Researcher: The target is a bacterial orphan protein: MKKTFTLNHEKIKYPRMVDAAKHEVKKYLKRERNKTLPVDADYWAFDCKFGNTAEDAQVVHVAEISNSISEIEKQGLESFYVEIIARAAQRQVQDFDDEV

The starting binder is a nanobody, numbered sequentially: QVQLQESGGGLVQAGGSLRLSCAASGSGVFILSIGWYRQAPGKEREQVAGINYFGLIDYADSVKGRFTISRDNDTVYLQMNSLKPEDTAVYYCAAGVLGYDPDSDFYEYWGQGTQVTVSS

This is the structural model for those sequences.
């Protein structure tokens, strides 16, 4: 996905809108992880960007997105941009052999 | 409480089209996500399409390129094109409110369902 999330609402309080955004990002990631992998892939990796706007967006690890949204909340910003692109990936077998 | 009203079901020949509508209303709740599910006789209920408040859309692989979900305020539409006999099912509108389990495929509120029948 490539999406600007708007966090202001006429009736819903700002912290609840922030929680809703985190909730929907988590749901999106779960659905993408559960998609059928190509034959030669072992898992879905995610290439992510995050920023106040699409123009400001910088590369982030997928695990940092929830904290990045929390930082938006601390600043009281009314929107943020997130990019999450799934990529079929293979595990490196050597990573299972600790310092053998 | 959330009330969901489906419409637009019916009988159509294979290759035809139908447009389903779901009008959602609720007092004192934030409807975060609305989706369409279907259940054929003897099969499990499956998600067909979903759209959330932020504009994120998802489709089942079996309907990609044929079905289009869209939203206009509190009404969600499912445009179903190139219909096949295997699309025959009861179609349910479902809604999730703020705080629903993101790890669940089930929403808290469900419509009564509308029958879609695709003849060969």
């Amino acid at each position: 996905m490539k999406k600007t999330f708007t966090l202001n609402h006429e009736k819903i309080k700002y912290p609840r809108m922030v929680d809703a955004a985190k909730h929907e990002v988590k749901k999106y990631l779960k659905r993408e992880r559960n998609k059928t992998l190509p034959v030669d892939a072992d898992y879905w990796a995610f290439d992510c960007k995050f920023g106040n706007t699409a123009e400001d967006a910088q590369v982030v690890h997928v695990a940092e997105i929830s904290n990045s949204i929390s930082e938006i909340e601390k600043q009281g910003l009314e929107s943020f941009y997130v990019e999450i692109i799934a990529r079929a990936a293979q595990r490196q077998v050597q990573d299972f052999d600790d310092e053998v | 409480q959330v009330q969901l009203q489906e419409s637009g079901g019916g009988l159509v020949q294979a290759g035809g089209s139908l447009r389903l509508s779901c009008a959602a209303s609720g007092s004192g709740v934030f409807i975060l996500s609305i989706g369409w599910y279907r259940q054929a006789p003897g099969k499990e209920r499956e998600q067909v399409a979903g759209i959330n408040y932020f504009g994120l859309i998802d489709y089942a692989d079996s309907v990609k390129g044929r079905f289009t979900i869209s939203r206009d305020n509190d009404t969600v539409y499912l445009q179903m094109n190139s219909l096949k006999p295997e699309d025959t099912a009861v179609y349910y509108c479902a809604a999730g409110v703020l705080g629903y389990d993101p790890d669940s495929d089930f929403y808290e509120y469900w419509g009564q369902g509308t029958q879609v029948t695709v003849s060969s």

Modeller: Every structure and binding outcome here comes from computation, not measurement.

Researcher: What does L56->I do in the binder's CDR2?

Modeller: It is predicted to strengthen binding greatly, and becomes the baseline. Leucine touches the target's M1 and K3, whereas isoleucine contacts M1, F5, E24 and Y28. Branching nearer the backbone probably suits this largely hydrophobic patch, outweighing the contacts that binder Y100 and Y107 lose with target K27.

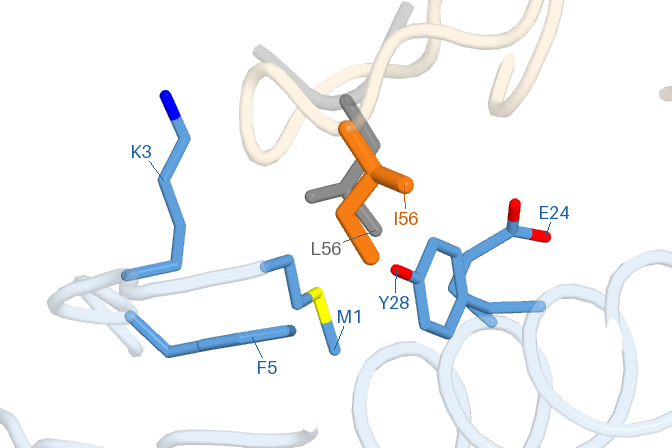
L56->I near target M1, K3, F5, E24 and Y28, with the old side chain gray, the new one orange and target residues blue. These views use one predicted model apiece and draw its polar contacts as dashes; some don't hold up in repeat predictions, and the text doesn't count them.

Researcher: And F30->Y, in CDR1?

Modeller: Predicted binding weakens sharply. Phenylalanine rests against the target's H9, I12 and M17, but tyrosine yields no reliable pose. Its hydroxyl may be hard to accommodate among those side chains.

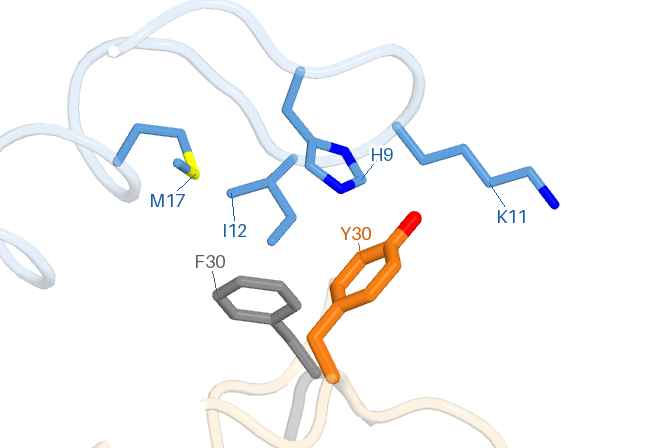
F30->Y beside target H9, K11, I12 and M17.

Researcher: What about F30->W?

Modeller: This is also predicted to weaken binding greatly, leaving the binder's placement uncertain. The double ring may be too large for the space phenylalanine fills.

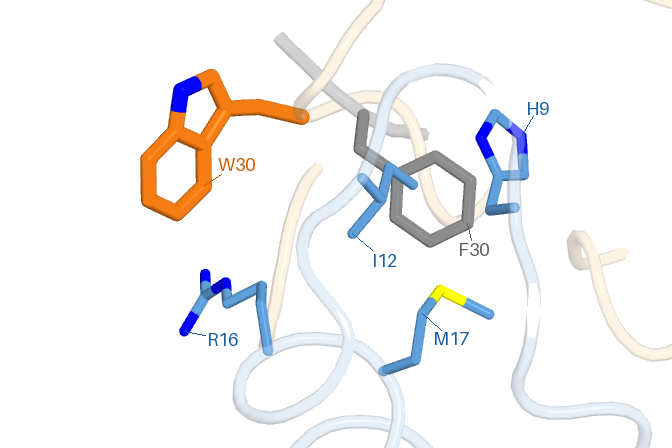
F30->W beside target H9, I12, R16 and M17.

Researcher: Back in CDR2, how does I56->V fare?

Modeller: It is predicted to strengthen binding, so valine enters the baseline. It keeps the target's M1, F5 and Y28, and trades E24 for K3, while binder Y37 gains a hydrogen bond to target R31. The same branching with less bulk seems to fit better.

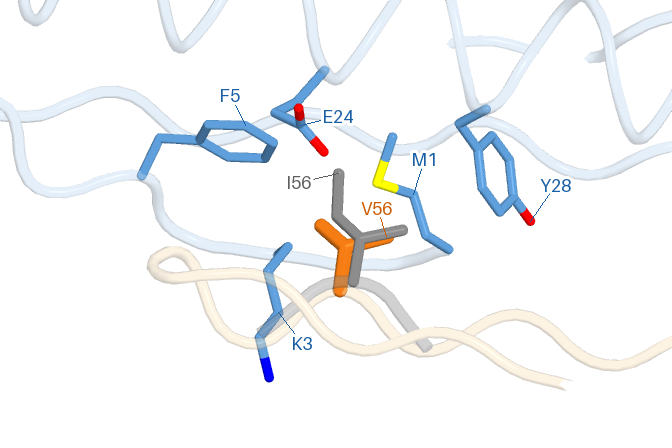
I56->V among target M1, K3, F5, E24 and Y28.

Researcher: What happens with F30->P?

Modeller: Binding is predicted to weaken greatly, and no dependable pose emerges. Proline removes the aromatic ring and constrains the backbone. With the tyrosine and tryptophan results, this suggests the target's H9, I12 and M17 favor phenylalanine's particular shape.

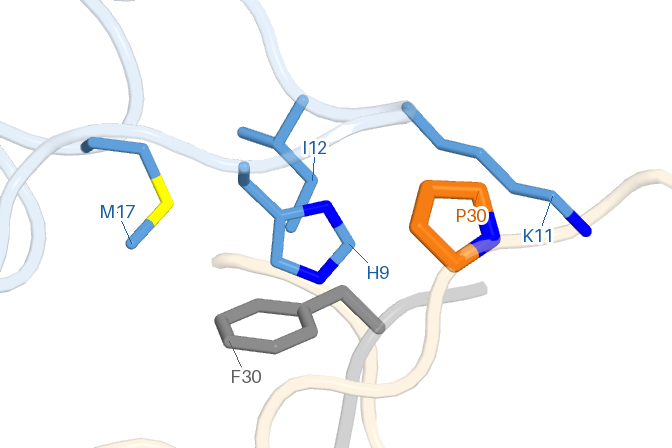
F30->P near target H9, K11, I12 and M17.

Researcher: And V56->L/E108->D together?

Modeller: The pair is predicted to weaken binding substantially. Leucine retains the target's M1 and Y28 but loses K3 and F5, and the binder's Y37 bond to R31 goes. Position 108, in CDR3, has no lasting target contact either way. Leucine's earlier showing makes it the likelier cause, though E108->D is not tested alone.

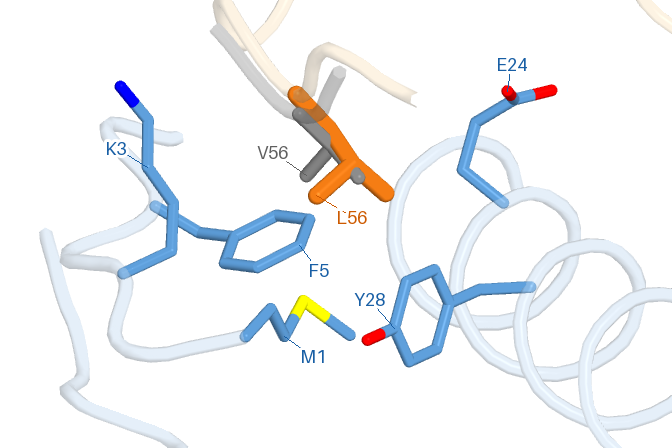
V56->L among target M1, K3, F5, E24 and Y28.

Researcher: How does CDR1 take L32->Y?

Modeller: Predicted binding is far weaker, with no trustworthy pose. Leucine lies against A20 and E24 on a target helix, where a long aromatic side chain may not fit.

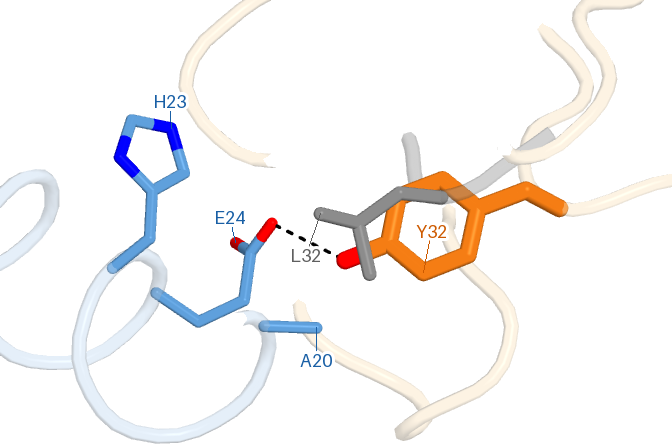
L32->Y beside target A20, H23 and E24.

Researcher: What about F54->W in CDR2?

Modeller: Predicted binding is essentially unchanged, so phenylalanine stays. Both rings contact the target's F5, M17, A20, A21 and E24. Tryptophan adds a hydrogen bond to the T6 backbone, and binder D61 gains one to target T36, but binder Y53 loses target H9. There appears to be room for a larger ring, without net benefit.

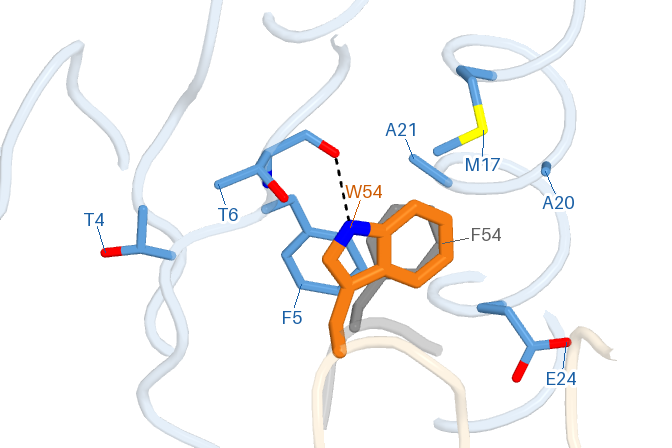
F54->W among target T4, F5, T6, M17, A20, A21 and E24.

Researcher: What does N52->S/G99->E do?

Modeller: It is predicted to weaken binding greatly. In CDR2, serine still touches target E24 but lacks asparagine's hydrogen bond, perhaps being too short. In CDR3, glutamate keeps glycine's backbone bond to target R16, though it may restrict the loop. Binder Y37 and Q47 also lose their bonds to target R31. Either change could be responsible.

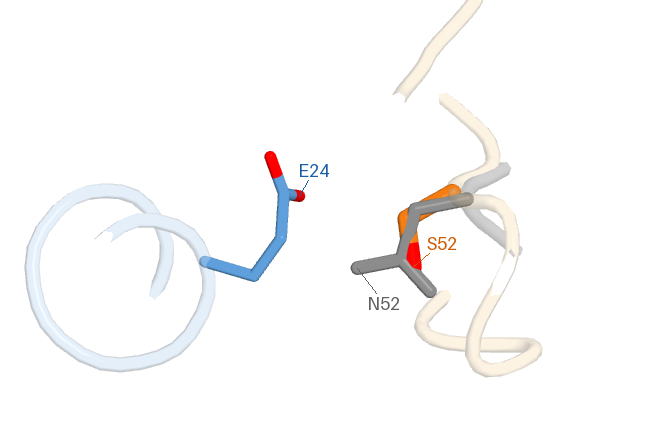
N52->S beside target E24.

Researcher: And G55->K, in CDR2?

Modeller: Binding is predicted to weaken. The backbone hydrogen bond to target K3 survives, but lysine may bring unwelcome positive charge nearby or strain a turn suited to glycine. Elsewhere, binder Y100 and P102 gain contact with the target's helix around H23, while S33 loses target K27, and Y37 and Q47 lose R31.

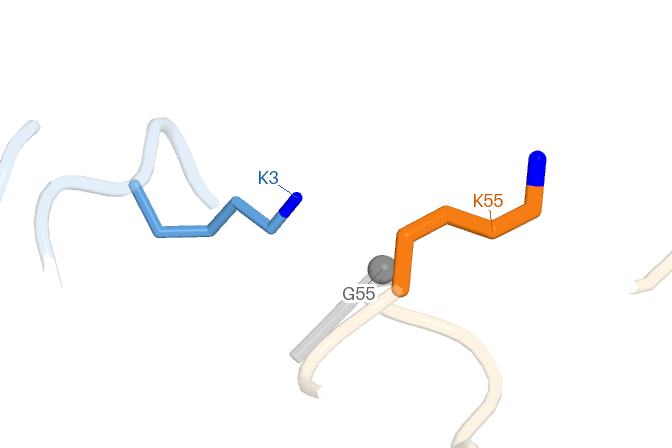
G55->K beside target K3.

Researcher: How about S104->A in CDR3?

Modeller: It leaves predicted binding about the same, and serine stays. Alanine loses the side-chain hydrogen bond to target R16 but keeps the backbone one, so the hydroxyl seems dispensable. The binder's Y37 bond to target R31 also disappears, apparently at little cost.

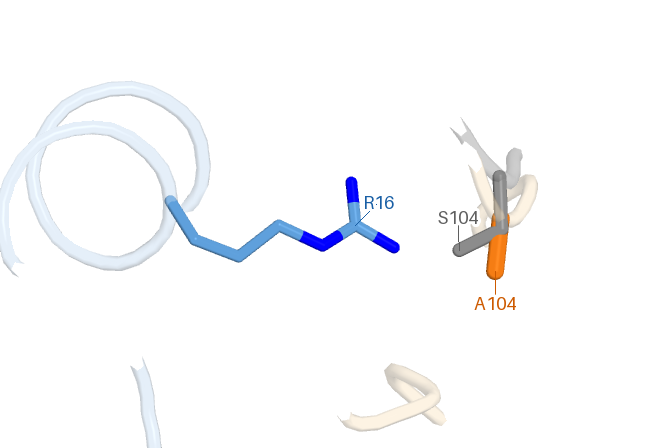
S104->A beside target R16.

Researcher: What about combining F54->W/V56->I?

Modeller: Predicted binding holds level, and the baseline stands. Tryptophan keeps phenylalanine's packing and adds hydrogen bonds to target K3 and the T6 backbone, while binder G55 loses its bond to K3. Isoleucine touches the same target residues as valine. Valine's earlier advantage does not show here, and the contacts do not clearly say why.

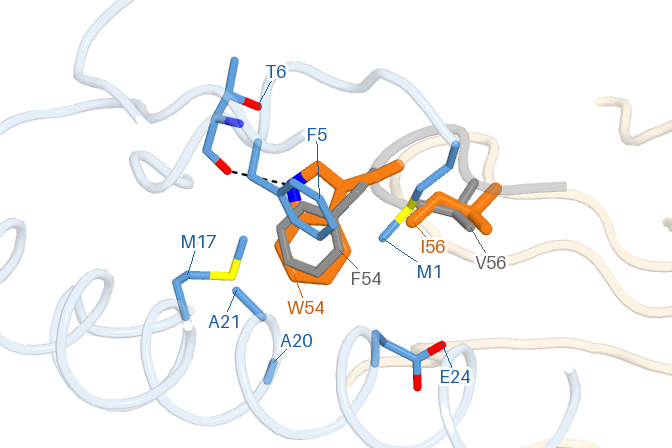
F54->W/V56->I near target M1, F5, T6, M17, A20, A21 and E24.

Researcher: And L32->D/F106->Q?

Modeller: Together they are predicted to weaken binding severely, and the pose becomes uncertain. Leucine contacts the target's A20 and E24, and F106, in CDR3, contacts A20 and H23. Both hydrophobic side chains turn polar, and aspartate could repel E24, but their effects cannot be separated.

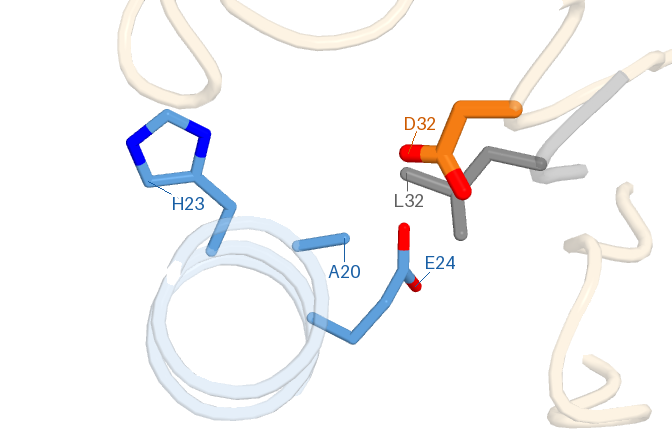
L32->D near target A20, H23 and E24.

Researcher: What does D58->K do in CDR2?

Modeller: Predicted binding weakens greatly, with no convincing pose. Aspartate touches the target's Y28 and forms a salt bridge with K35, despite sitting near E32. Lysine would suit E32, but repulsion from K35 and nearby R31 probably dominates.

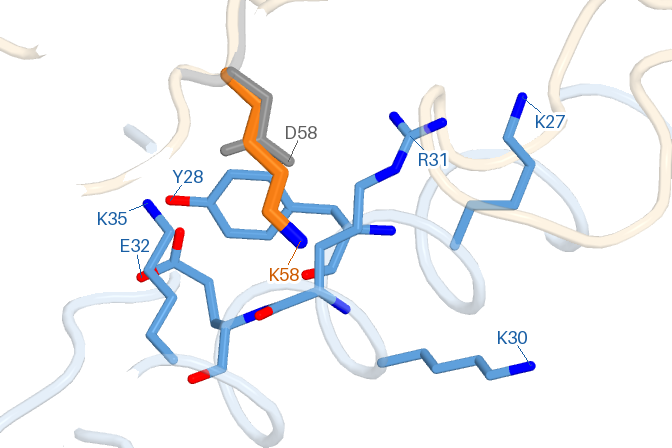
D58->K, laid onto the baseline's pose, near target K27, Y28, K30, R31, E32 and K35.

Researcher: How does V56->I/Y100->I fare?

Modeller: This candidate is predicted to weaken binding. Position 56 loses target K3. In CDR3, Y100 lies against the target's K11 and I12, while isoleucine reaches only I12. Binder S104 and Y37 also lose hydrogen bonds to target R16 and R31, respectively. Reduced packing at either changed position could contribute.

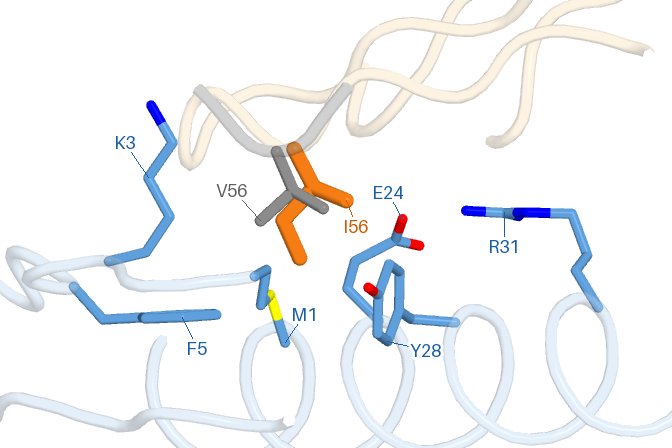
V56->I near target M1, K3, F5, E24, Y28 and R31.

Researcher: What about G96->E/F106->Y, both in CDR3?

Modeller: They are predicted to strengthen binding, and both join the baseline. Glycine has no steady target contact, whereas glutamate forms a salt bridge with K27 and both touches and hydrogen-bonds to H23, despite nearby E24. Tyrosine keeps phenylalanine's H23 contact but loses A20. Binder P102 gains a backbone bond to target R16, while Y37 loses R31. The new charge pairing is a plausible explanation, but neither change is isolated.

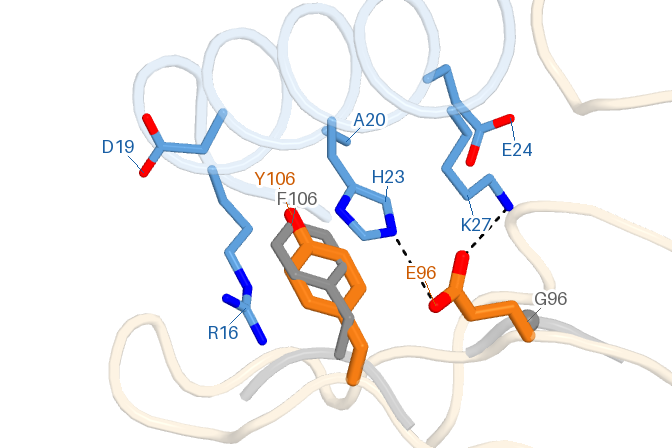
G96->E/F106->Y near target R16, D19, A20, H23, E24 and K27.

Researcher: And D58->Y?

Modeller: Predicted binding barely moves, so aspartate stays. In this baseline it touches the target's Y28 and R31 and forms salt bridges with R31 and K35. Tyrosine only rests against R31, and binder V56 loses target K3. Relief from repulsion by target E32 may offset the lost bridges. Given the lysine result, avoiding positive charge seems more important here than keeping negative charge.

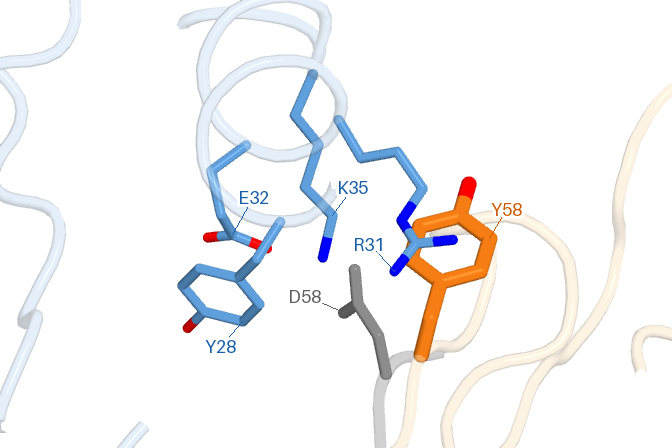
D58->Y near target Y28, R31, E32 and K35.

Researcher: What does L98->Y/Y100->R do in CDR3?

Modeller: It is predicted to weaken binding, so the baseline stands. Tyrosine at 98 keeps leucine's contact with target R16 and adds A20. Arginine at 100 gives up the target's K11 and I12 and only grazes R16, while binder S104 loses its side-chain bond to R16. Lost aromatic packing and like-charge repulsion could explain this, though position 98 may also contribute.

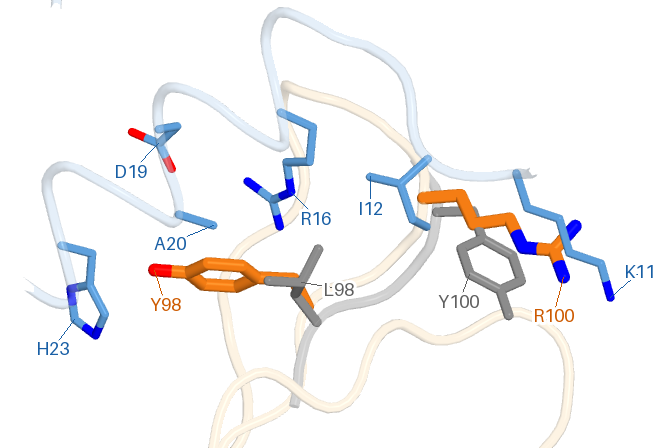
L98->Y/Y100->R near target K11, I12, R16, D19, A20 and H23.

Researcher: Which design comes out best overall?

Modeller: The one carrying L56->V/G96->E/F106->Y. It has a confidently modelled interface and is predicted to bind far more strongly than the starting nanobody.

Its sequence is: QVQLQESGGGLVQAGGSLRLSCAASGSGVFILSIGWYRQAPGKEREQVAGINYFGVIDYADSVKGRFTISRDNDTVYLQMNSLKPEDTAVYYCAAEVLGYDPDSDYYEYWGQGTQVTVSS

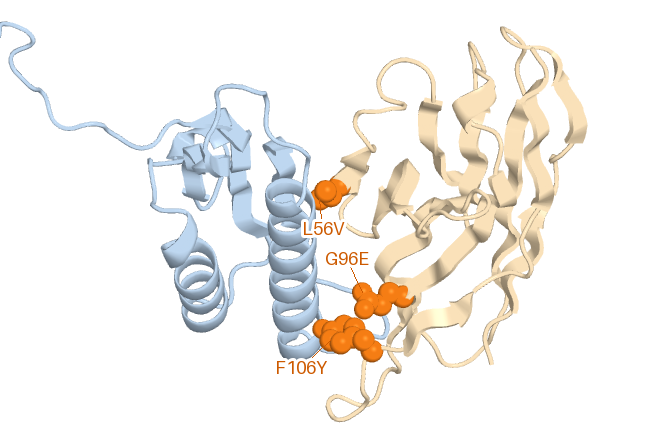
The whole final complex, with the target pale blue, the binder pale orange and the side chains that differ from the start as orange spheres.

Researcher: What does this target want from a binder?

Modeller: The predictions favor closely fitted hydrophobic side chains: phenylalanine at binder position 30 against the target's H9, I12 and M17, leucine at 32 against A20 and E24, either phenylalanine or tryptophan at 54 between F5 and the helix, and compact, branched valine at 56 against M1, F5 and Y28.

Around these, they favor binder E96 by the target's H23 and K27 together with Y106 on H23, N52 bonded to E24, Y100 over K11 and I12, and CDR3 backbone bonds to R16. The support for those side chains comes only from paired changes. Binder position 58 accepts aspartate or tyrosine, and 104 accepts serine or alanine.

They argue against tyrosine, tryptophan or proline at 30, tyrosine at 32, leucine at 56, and lysine at 55 or 58, where the target already presents positive charge.